# Side-chain swaps in a minibinder against Immunity protein 50

The target was Immunity protein 50 from Gammaproteobacteria.

Target sequence: MWYEFATNRKMIDSMFPLGFELGKPELSSILIAGSDVKISLNCNKIPESYPKKWMEKEFNAIHVVIDFGHIVNLKYNGAGLGWIDDFFISGSGLDSEKSIKLITDTFEIECICKYLTIRNVEAYEDVRW

Starting binder sequence: GLKEELKFYEENGTKYLEAIITAKEGEERDVMELIDELEEKYNSKLEFVDLKDGVYDSKLEIN

A model of the two together, with the target as the first chain:
Amino acid sequence: MWYEFATNRKMIDSMFPLGFELGKPELSSILIAGSDVKISLNCNKIPESYPKKWMEKEFNAIHVVIDFGHIVNLKYNGAGLGWIDDFFISGSGLDSEKSIKLITDTFEIECICKYLTIRNVEAYEDVRW
Amino acid sequence: GLKEELKFYEENGTKYLEAIITAKEGEERDVMELIDELEEKYNSKLEFVDLKDGVYDSKLEIN
């Protein structure tokens, strides 16, 4: 599970009791600021249950923001955004360093961070179809 | 510190607690611990979190 070592994992476990697989998400933004790298993903996954306020709007996806906090090492190469071909997160525990690798056809990030944190999980409507 | 607002309500015979928890960056573990405390205090279980910009709109089912 990509979120195995997230500091707020419990919220994802509650929303996706059978597990949350990203599939082939779209990388919509990357922000490198201070000692953090934040990525925004659009995922064509719908949780099995969701609150009434999500029912008040149309949605066909979720928008997820992931924060790789306290970056120890960062490498990136390329340009652009797009569909993620490979997304790997490895680590040994909540308080251990995490190694991240993210690959699209035009862009690659490799980093080591201390904290993996989910900043947003929201209903999203992708109207480009 | 965390800011929380608790609202108790009932739907179709099931009791719920809505905990709206506002947190700063770096307080995420404190939020999870607060939810653990709420689960124990109110004999409840976290069912869903709508998270946006540090605001955890959390729904707990009371047993």
């Amino acid at each position: 599970m990509w979120y195995e070592f997230a500091t707020n994992r419990k919220m994802i476990d509650s929303m996706f009791p059978l597990g949350f697989e990203l599939g082939k998400p779209e990388l919509s933004s990357i922000l490198i600021a201070g000692s953090d790298v934040k990525i925004s993903l659009n995922c064509n996954k719908i949780p099995e249950s969701y609150p009434k306020k999500w029912m008040e709007k149309e949605f066909n996806a979720i928008h997820v923001v992931i924060d790789f906090g306290h970056i120890v090492n960062l490498k990136y190469n390329g340009a652009g955004l797009g569909w993620i071909d490979d997304f790997f997160i490895s680590g040994s525990g909540l308080d251990s360093e995490k190694s991240i690798k993210l690959i699209t056809d035009t862009f690659e990030i490799e980093c080591i961070c201390k904290y993996l944190t989910i900043r947003n999980v929201e209903a999203y409507e992708d109207v480009r179809w | 510190g965390l800011k929380e607002e608790l609202k108790f309500y009932e739907e179709n015979g099931t009791k719920y607690l809505e905990a709206i928890i506002t947190a700063k960056e770096g307080e995420e573990r404190d939020v999870m611990e607060l939810i653990d405390e709420l689960e124990e205090k109110y004999n409840s279980k976290l069912e869903f979190v709508d998270l946006k910009d540090g605001v955890y709109d959390s729904k707990l089912e009371i047993n």

All structures and binding outcomes here were computed predictions, not laboratory measurements.

## R to V at position 29, D to K at position 57

The first candidate swapped R to V at position 29 and D to K at position 57, and predicted affinity fell sharply below that of the starting design, which remained the reference. Binder R29, on the helix, had formed a salt bridge with target D95, as had binder D57, on strand 4, with target K53. The swaps removed both complementary charges, and no reliable pose emerged.

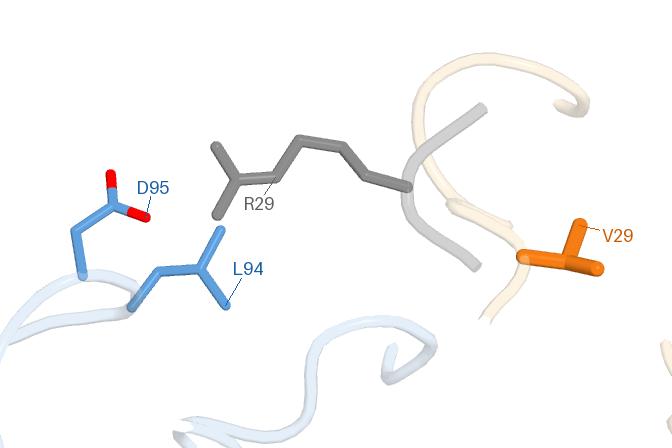
R to V at position 29, overlaid on the earlier pose, with the old side chain gray, the new one orange and target L94 and D95 blue. Here and below, any dashes link polar atoms that lie close in one sampled model; the text goes by what most predictions agree on, which may be fewer bonds.

## L to V at position 51, K to T at position 52

With L to V at position 51 and K to T at position 52, both on strand 3, predicted affinity fell. Binder L51 had rested against target M11 and R119 and shared a backbone hydrogen bond with target V121, while binder K52 paired with target E122. The candidate docked differently, its V51 meeting target N8 and its T52 finding no lasting partner. Neither swap could be blamed separately.

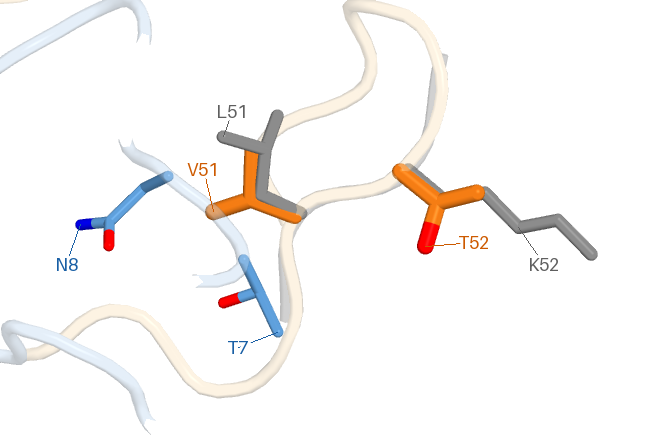
L to V at position 51 and K to T at position 52, with target T7 and N8 and the old binder overlaid on the new pose.

## G to Y at position 54

Swapping G to Y at position 54 lowered predicted affinity. This loop glycine had made no stable contact, whereas the tyrosine lay against target R119. Binder D53 and Y56 also gained contacts, but binder E25 lost its packing against target R119 and its salt bridge to target K38. The ring may have won its place by disturbing a more useful arrangement.

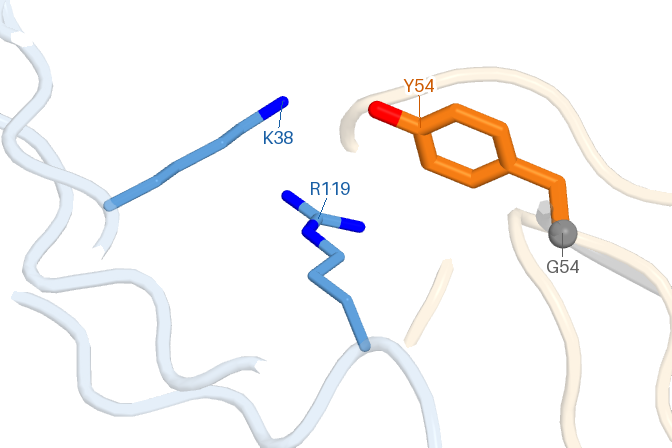
G to Y at position 54, with target K38 and R119.

## R to V at position 29

Made alone, R to V at position 29 brought a steep fall in predicted affinity. The arginine had lain against target L94 and paired with target D95, and without it the binder could not be placed reliably. Valine lacks that reach and charge and suits a helix less well. This swap was thus damaging even without the change at position 57.

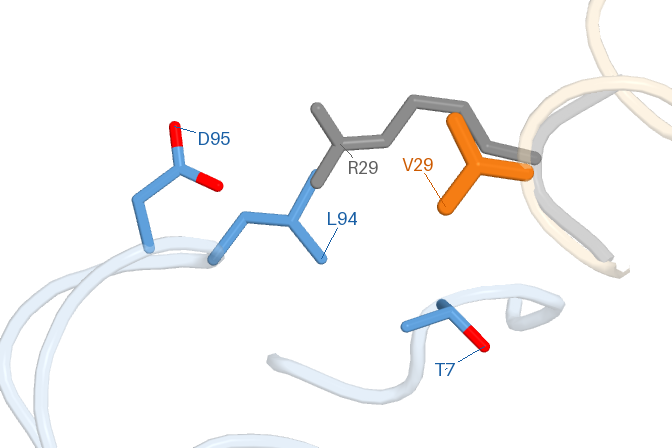
R to V at position 29, with target T7, L94 and D95.

## E to D at position 28, L to V at position 51

The next candidate combined E to D at position 28 with L to V at position 51, and its predicted affinity fell. On the helix, binder D28 kept the salt bridge to target R119 but no longer reached target T7. Binder V51 retained the leucine's partners, although binder E25 and L46 each lost some packing. The shorter side chains may have loosened the fit, but their shares could not be separated.

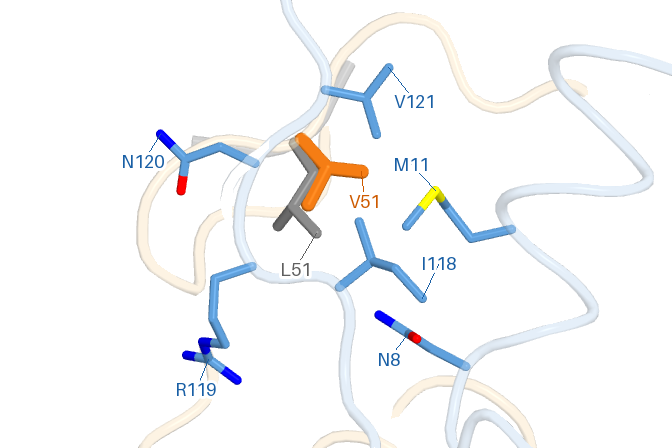
L to V at position 51, with target M11, R119, V121 and nearby residues.

## E to D at position 11

After a swap of E to D at position 11, on strand 1, predicted affinity rose, and the candidate became the reference. The glutamate's salt bridge to target K52 disappeared, as did that between binder D57 and target K53. Meanwhile binder E47 gained a backbone hydrogen bond to target S49, and binder D36 and D50 settled against target K10 and P51, respectively. The aspartate had no steady partner, so its benefit was probably indirect.

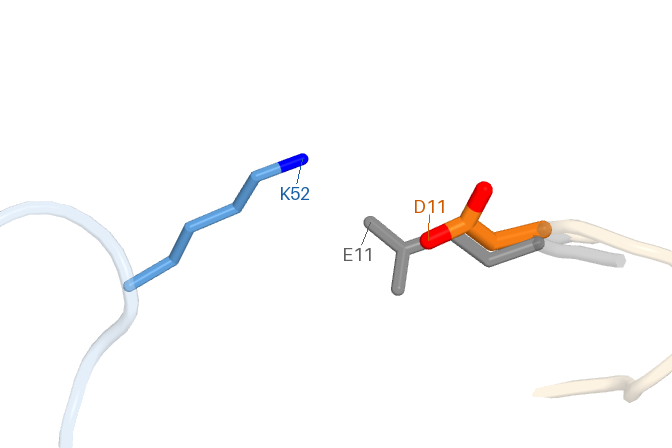
E to D at position 11, with target K52.

## F to Q at position 48, V to I at position 49

Pairing F to Q at position 48 with V to I at position 49 made predicted affinity fall sharply. On strand 3, binder F48 had contacted target M15, S49, Y50 and P51, and binder V49 had touched target M11. The candidate had no dependable pose. A polar amide against a largely nonpolar patch, or extra bulk beside the methionine, could have been responsible.

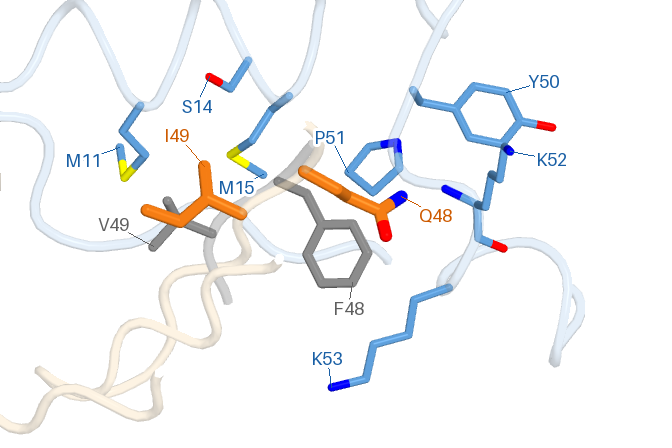
F to Q at position 48 and V to I at position 49, with target residues including M11, M15, Y50 and P51.

## M to V at position 32, K to D at position 59

Together, M to V at position 32 and K to D at position 59 raised predicted affinity, and both were carried forward. On the helix, binder V32 kept the methionine's contacts with target N8 and K10, while position 59, on strand 4, had no steady partner before or after. Binder I35 gained packing against target M11, and binder D50 and D53 formed hydrogen bonds to target W54 and N120, respectively, though some other packing was lost. A better-seated helix or a more negative charge facing a lysine-rich site might explain the rise.

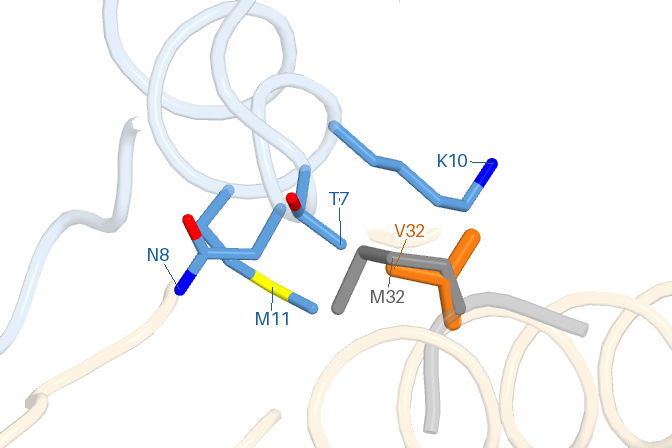
M to V at position 32, with target T7, N8, K10 and M11.

## E to Y at position 4, V to M at position 32

When E to Y at position 4 accompanied V to M at position 32, predicted affinity fell a long way. Binder position 4, on strand 1, held no steady contact in either form. The restored methionine met target M11 instead of N8 and K10, and binder I35 lost its hold on target K10 and M11. This was consistent with a preference for a compact residue at position 32, although the tyrosine could have contributed.

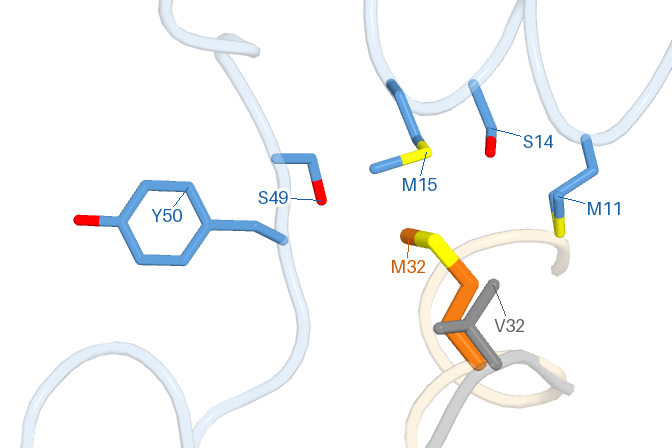
V to M at position 32, with target M11, S14, M15, S49 and Y50 and the old binder overlaid on the new pose.

## E to V at position 47

Changing E to V at position 47, on strand 3, caused a large fall in predicted affinity. The glutamate had only grazed target S14 and M15, and the valine still grazed S14. Elsewhere, binder V32 lost contact with target K10. These small changes did not explain so large an effect.

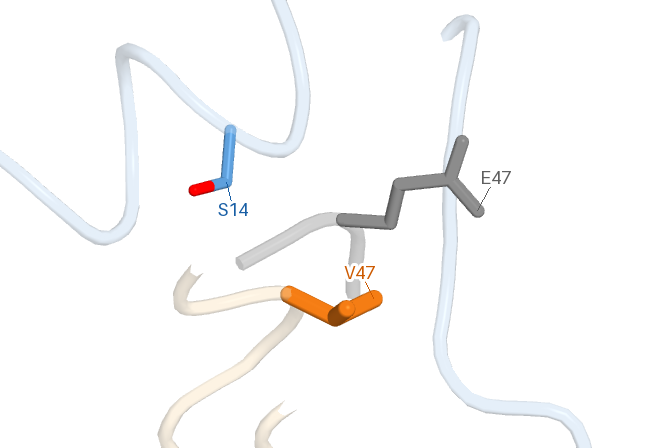
E to V at position 47, with target S14.

## L to A at position 51

The swap of L to A at position 51 left predicted affinity far below the reference. The backbone hydrogen bond to target V121 survived, but the leucine's packing against target I118, R119 and N120 was gone. Backbone pairing apparently needed the support of a sizeable nonpolar side chain, a reading that also fitted both earlier candidates with valine here.

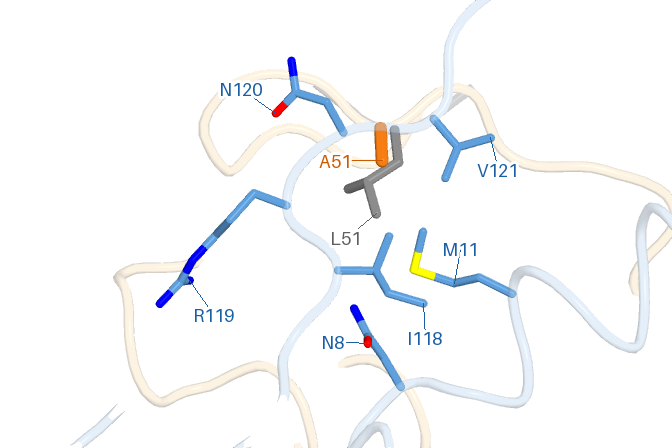
L to A at position 51, with target N8, M11 and I118 through V121.

## D to S at position 57

With D to S at position 57, predicted affinity fell steeply. In the reference, binder D57 was again salt-bridged to target K53 and also lay against it. Serine is polar but cannot balance a lysine's charge. The candidate's placement was uncertain, so loss of that pairing was a likely but unconfirmed cause.

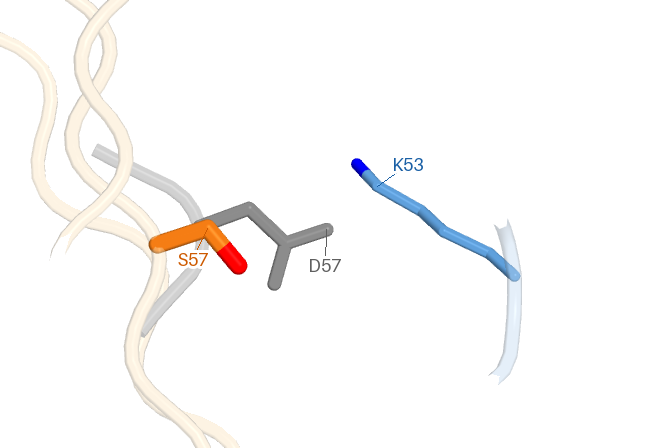
D to S at position 57, overlaid on the earlier pose, with target K53.

## E to D at position 39

A swap of E to D at position 39 sharply lowered predicted affinity. Binder E39 had extended from the helix to form a salt bridge with target K10, and the candidate gave no trustworthy pose. Aspartate keeps the charge but is one methylene shorter and less favorable in helices, which suggested that charge alone was insufficient here.

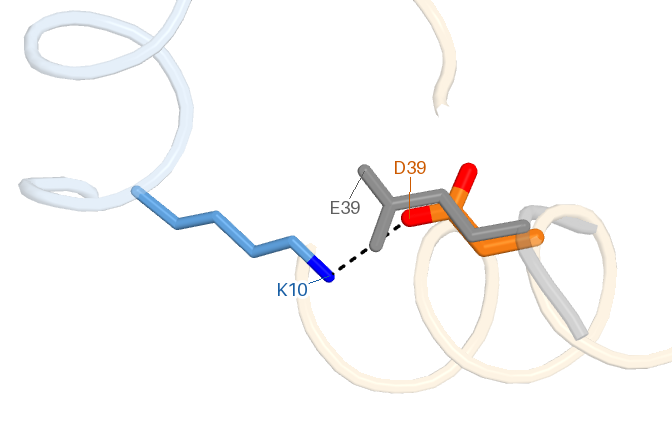
E to D at position 39, with target K10.

## F to W at position 48, D to K at position 57

For the candidate bearing F to W at position 48 and D to K at position 57, predicted affinity fell heavily. Binder F48 had leaned on target Y50 and P51, and binder D57 had paired with target K53. No reliable complex was predicted. Setting lysine against lysine was a plausible cause, given the result with serine, but the larger ring may also have fitted poorly.

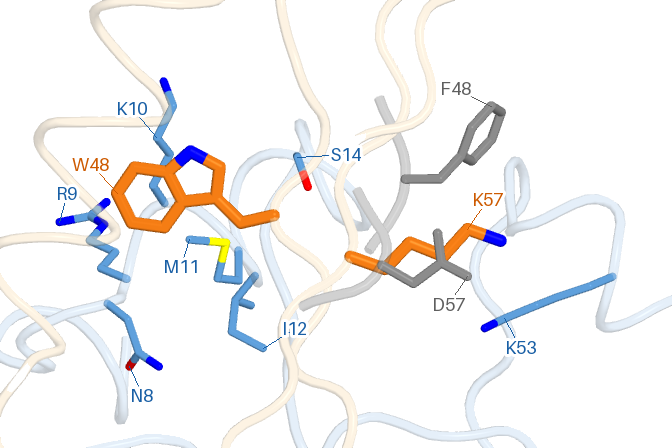
F to W at position 48 and D to K at position 57, with target N8 through I12, S14 and K53.

## F to G at position 48

On swapping F to G at position 48, predicted affinity rose, making this candidate the reference. The ring's packing against target Y50 and P51 gave way to glancing contact. Binder Y16 gained a hydrogen bond to target K52, and binder D59 to that lysine's backbone, while binder D53 lost its bond to target N120. Removing the side chain may have let the binder's sheet settle toward target K52, room that neither glutamine nor tryptophan would have offered.

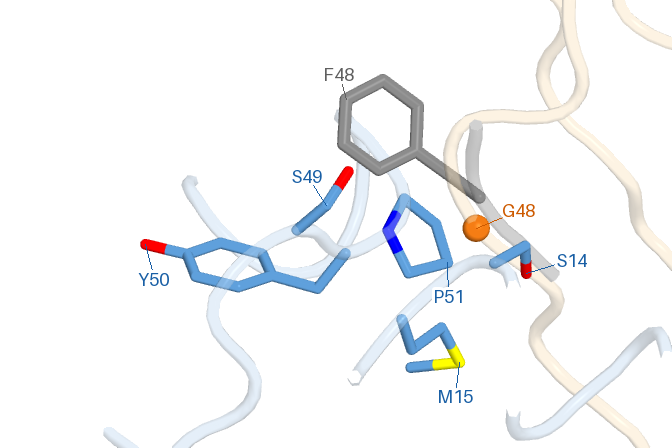
F to G at position 48, with target S14, M15, S49, Y50 and P51.

## E to L at position 28

Going from E to L at position 28 produced a large fall in predicted affinity. The glutamate had fitted against target T7 and T117 while forming a salt bridge with target R119. Leucine offers similar bulk without charge, and the binder's position became uncertain. The site appeared to need an acid as well as a surface to pack against.

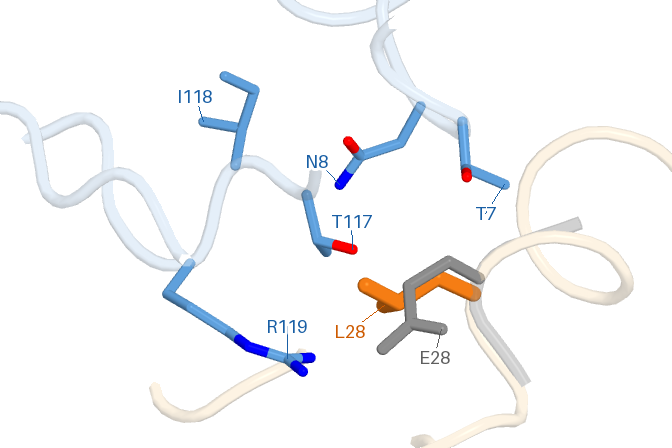
E to L at position 28, overlaid on the earlier pose, with target T7, N8, T117, I118 and R119.

## E to Y at position 39

With E to Y at position 39, predicted affinity fell far below the reference. Tyrosine could not reproduce the glutamate's salt bridge to target K10, and no clear docking arrangement emerged. Read alongside the aspartate candidate, this implied that the position needed both length and negative charge.

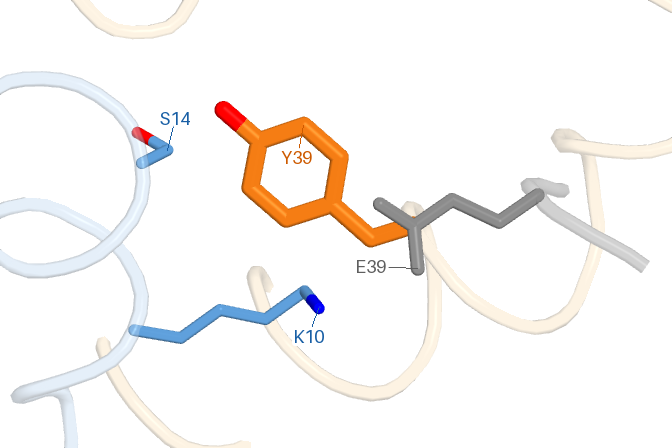
E to Y at position 39, overlaid on the earlier pose, with target K10 and S14.

## L to Q at position 46

The candidate with L to Q at position 46 showed a steep fall in predicted affinity. On strand 3, binder L46 had nestled against target K10 and S14. The new pose was unreliable, but a lysine's hydrocarbon stem makes a good partner for leucine and probably suited a polar amide less well.

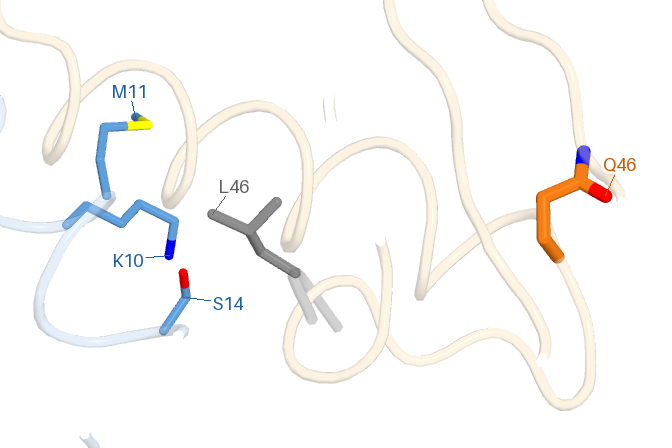
L to Q at position 46, overlaid on the earlier pose, with target K10, M11 and S14.

## K to N at position 52

Swapping K to N at position 52 left predicted affinity about level, and the reference was retained. Binder K52 had rested on target E122, by now without its original salt bridge, whereas the asparagine only brushed target R119, N120 and E122. Binder D53 gained a backbone hydrogen bond to target N120 as binder D50 lost its bond to target W54, changes that may have offset each other.

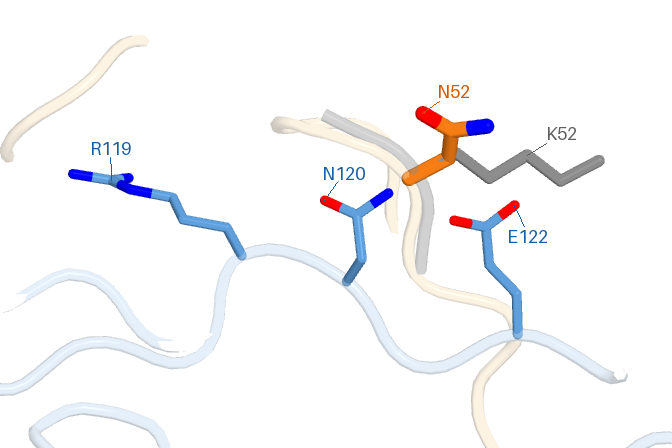
K to N at position 52, with target R119, N120 and E122.

## The resulting design

The best design carried E to D at position 11, M to V at position 32, F to G at position 48 and K to D at position 59. Its predicted affinity was far above that of the start, and its interface was modelled with confidence.

Final binder sequence: GLKEELKFYEDNGTKYLEAIITAKEGEERDVVELIDELEEKYNSKLEGVDLKDGVYDSDLEIN

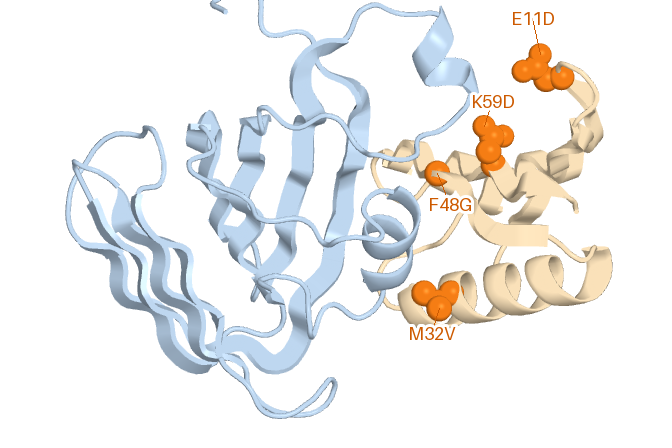
The whole final complex, with the target pale blue, the binder pale orange and side chains that differ from the start as orange spheres.

## What the target wants from a binder

The predictions favored charged side chains with enough reach to meet their partners. On the helix, binder E28 paired with target R119, binder R29 with target D95, and binder D36 and E39 with target K10. On the sheet, binder D50 and D57 paired with target K53. Neutral replacements at binder positions 28, 29, 39 and 57 each lowered predicted affinity sharply, as did a shorter acid at 39. Positions 36 and 50 were not varied.

On binder strand 3, the predictions favored leucine at 46, against target K10 and S14, and at 51, against target I118 through N120 and beside the backbone bond to target V121. Glutamate was preferred to valine at binder position 47 for unclear reasons, while position 52 tolerated asparagine. Smaller residues did better elsewhere in the binder: aspartate at 11, glycine at 48, and valine at 32 in combination with aspartate at 59.

Beyond keeping the salt bridges at binder positions 28, 29, 39 and 57, the predictions argued for avoiding a polar residue at 46, a truncated side chain at 51 and a bulky ring in place of the loop glycine at 54.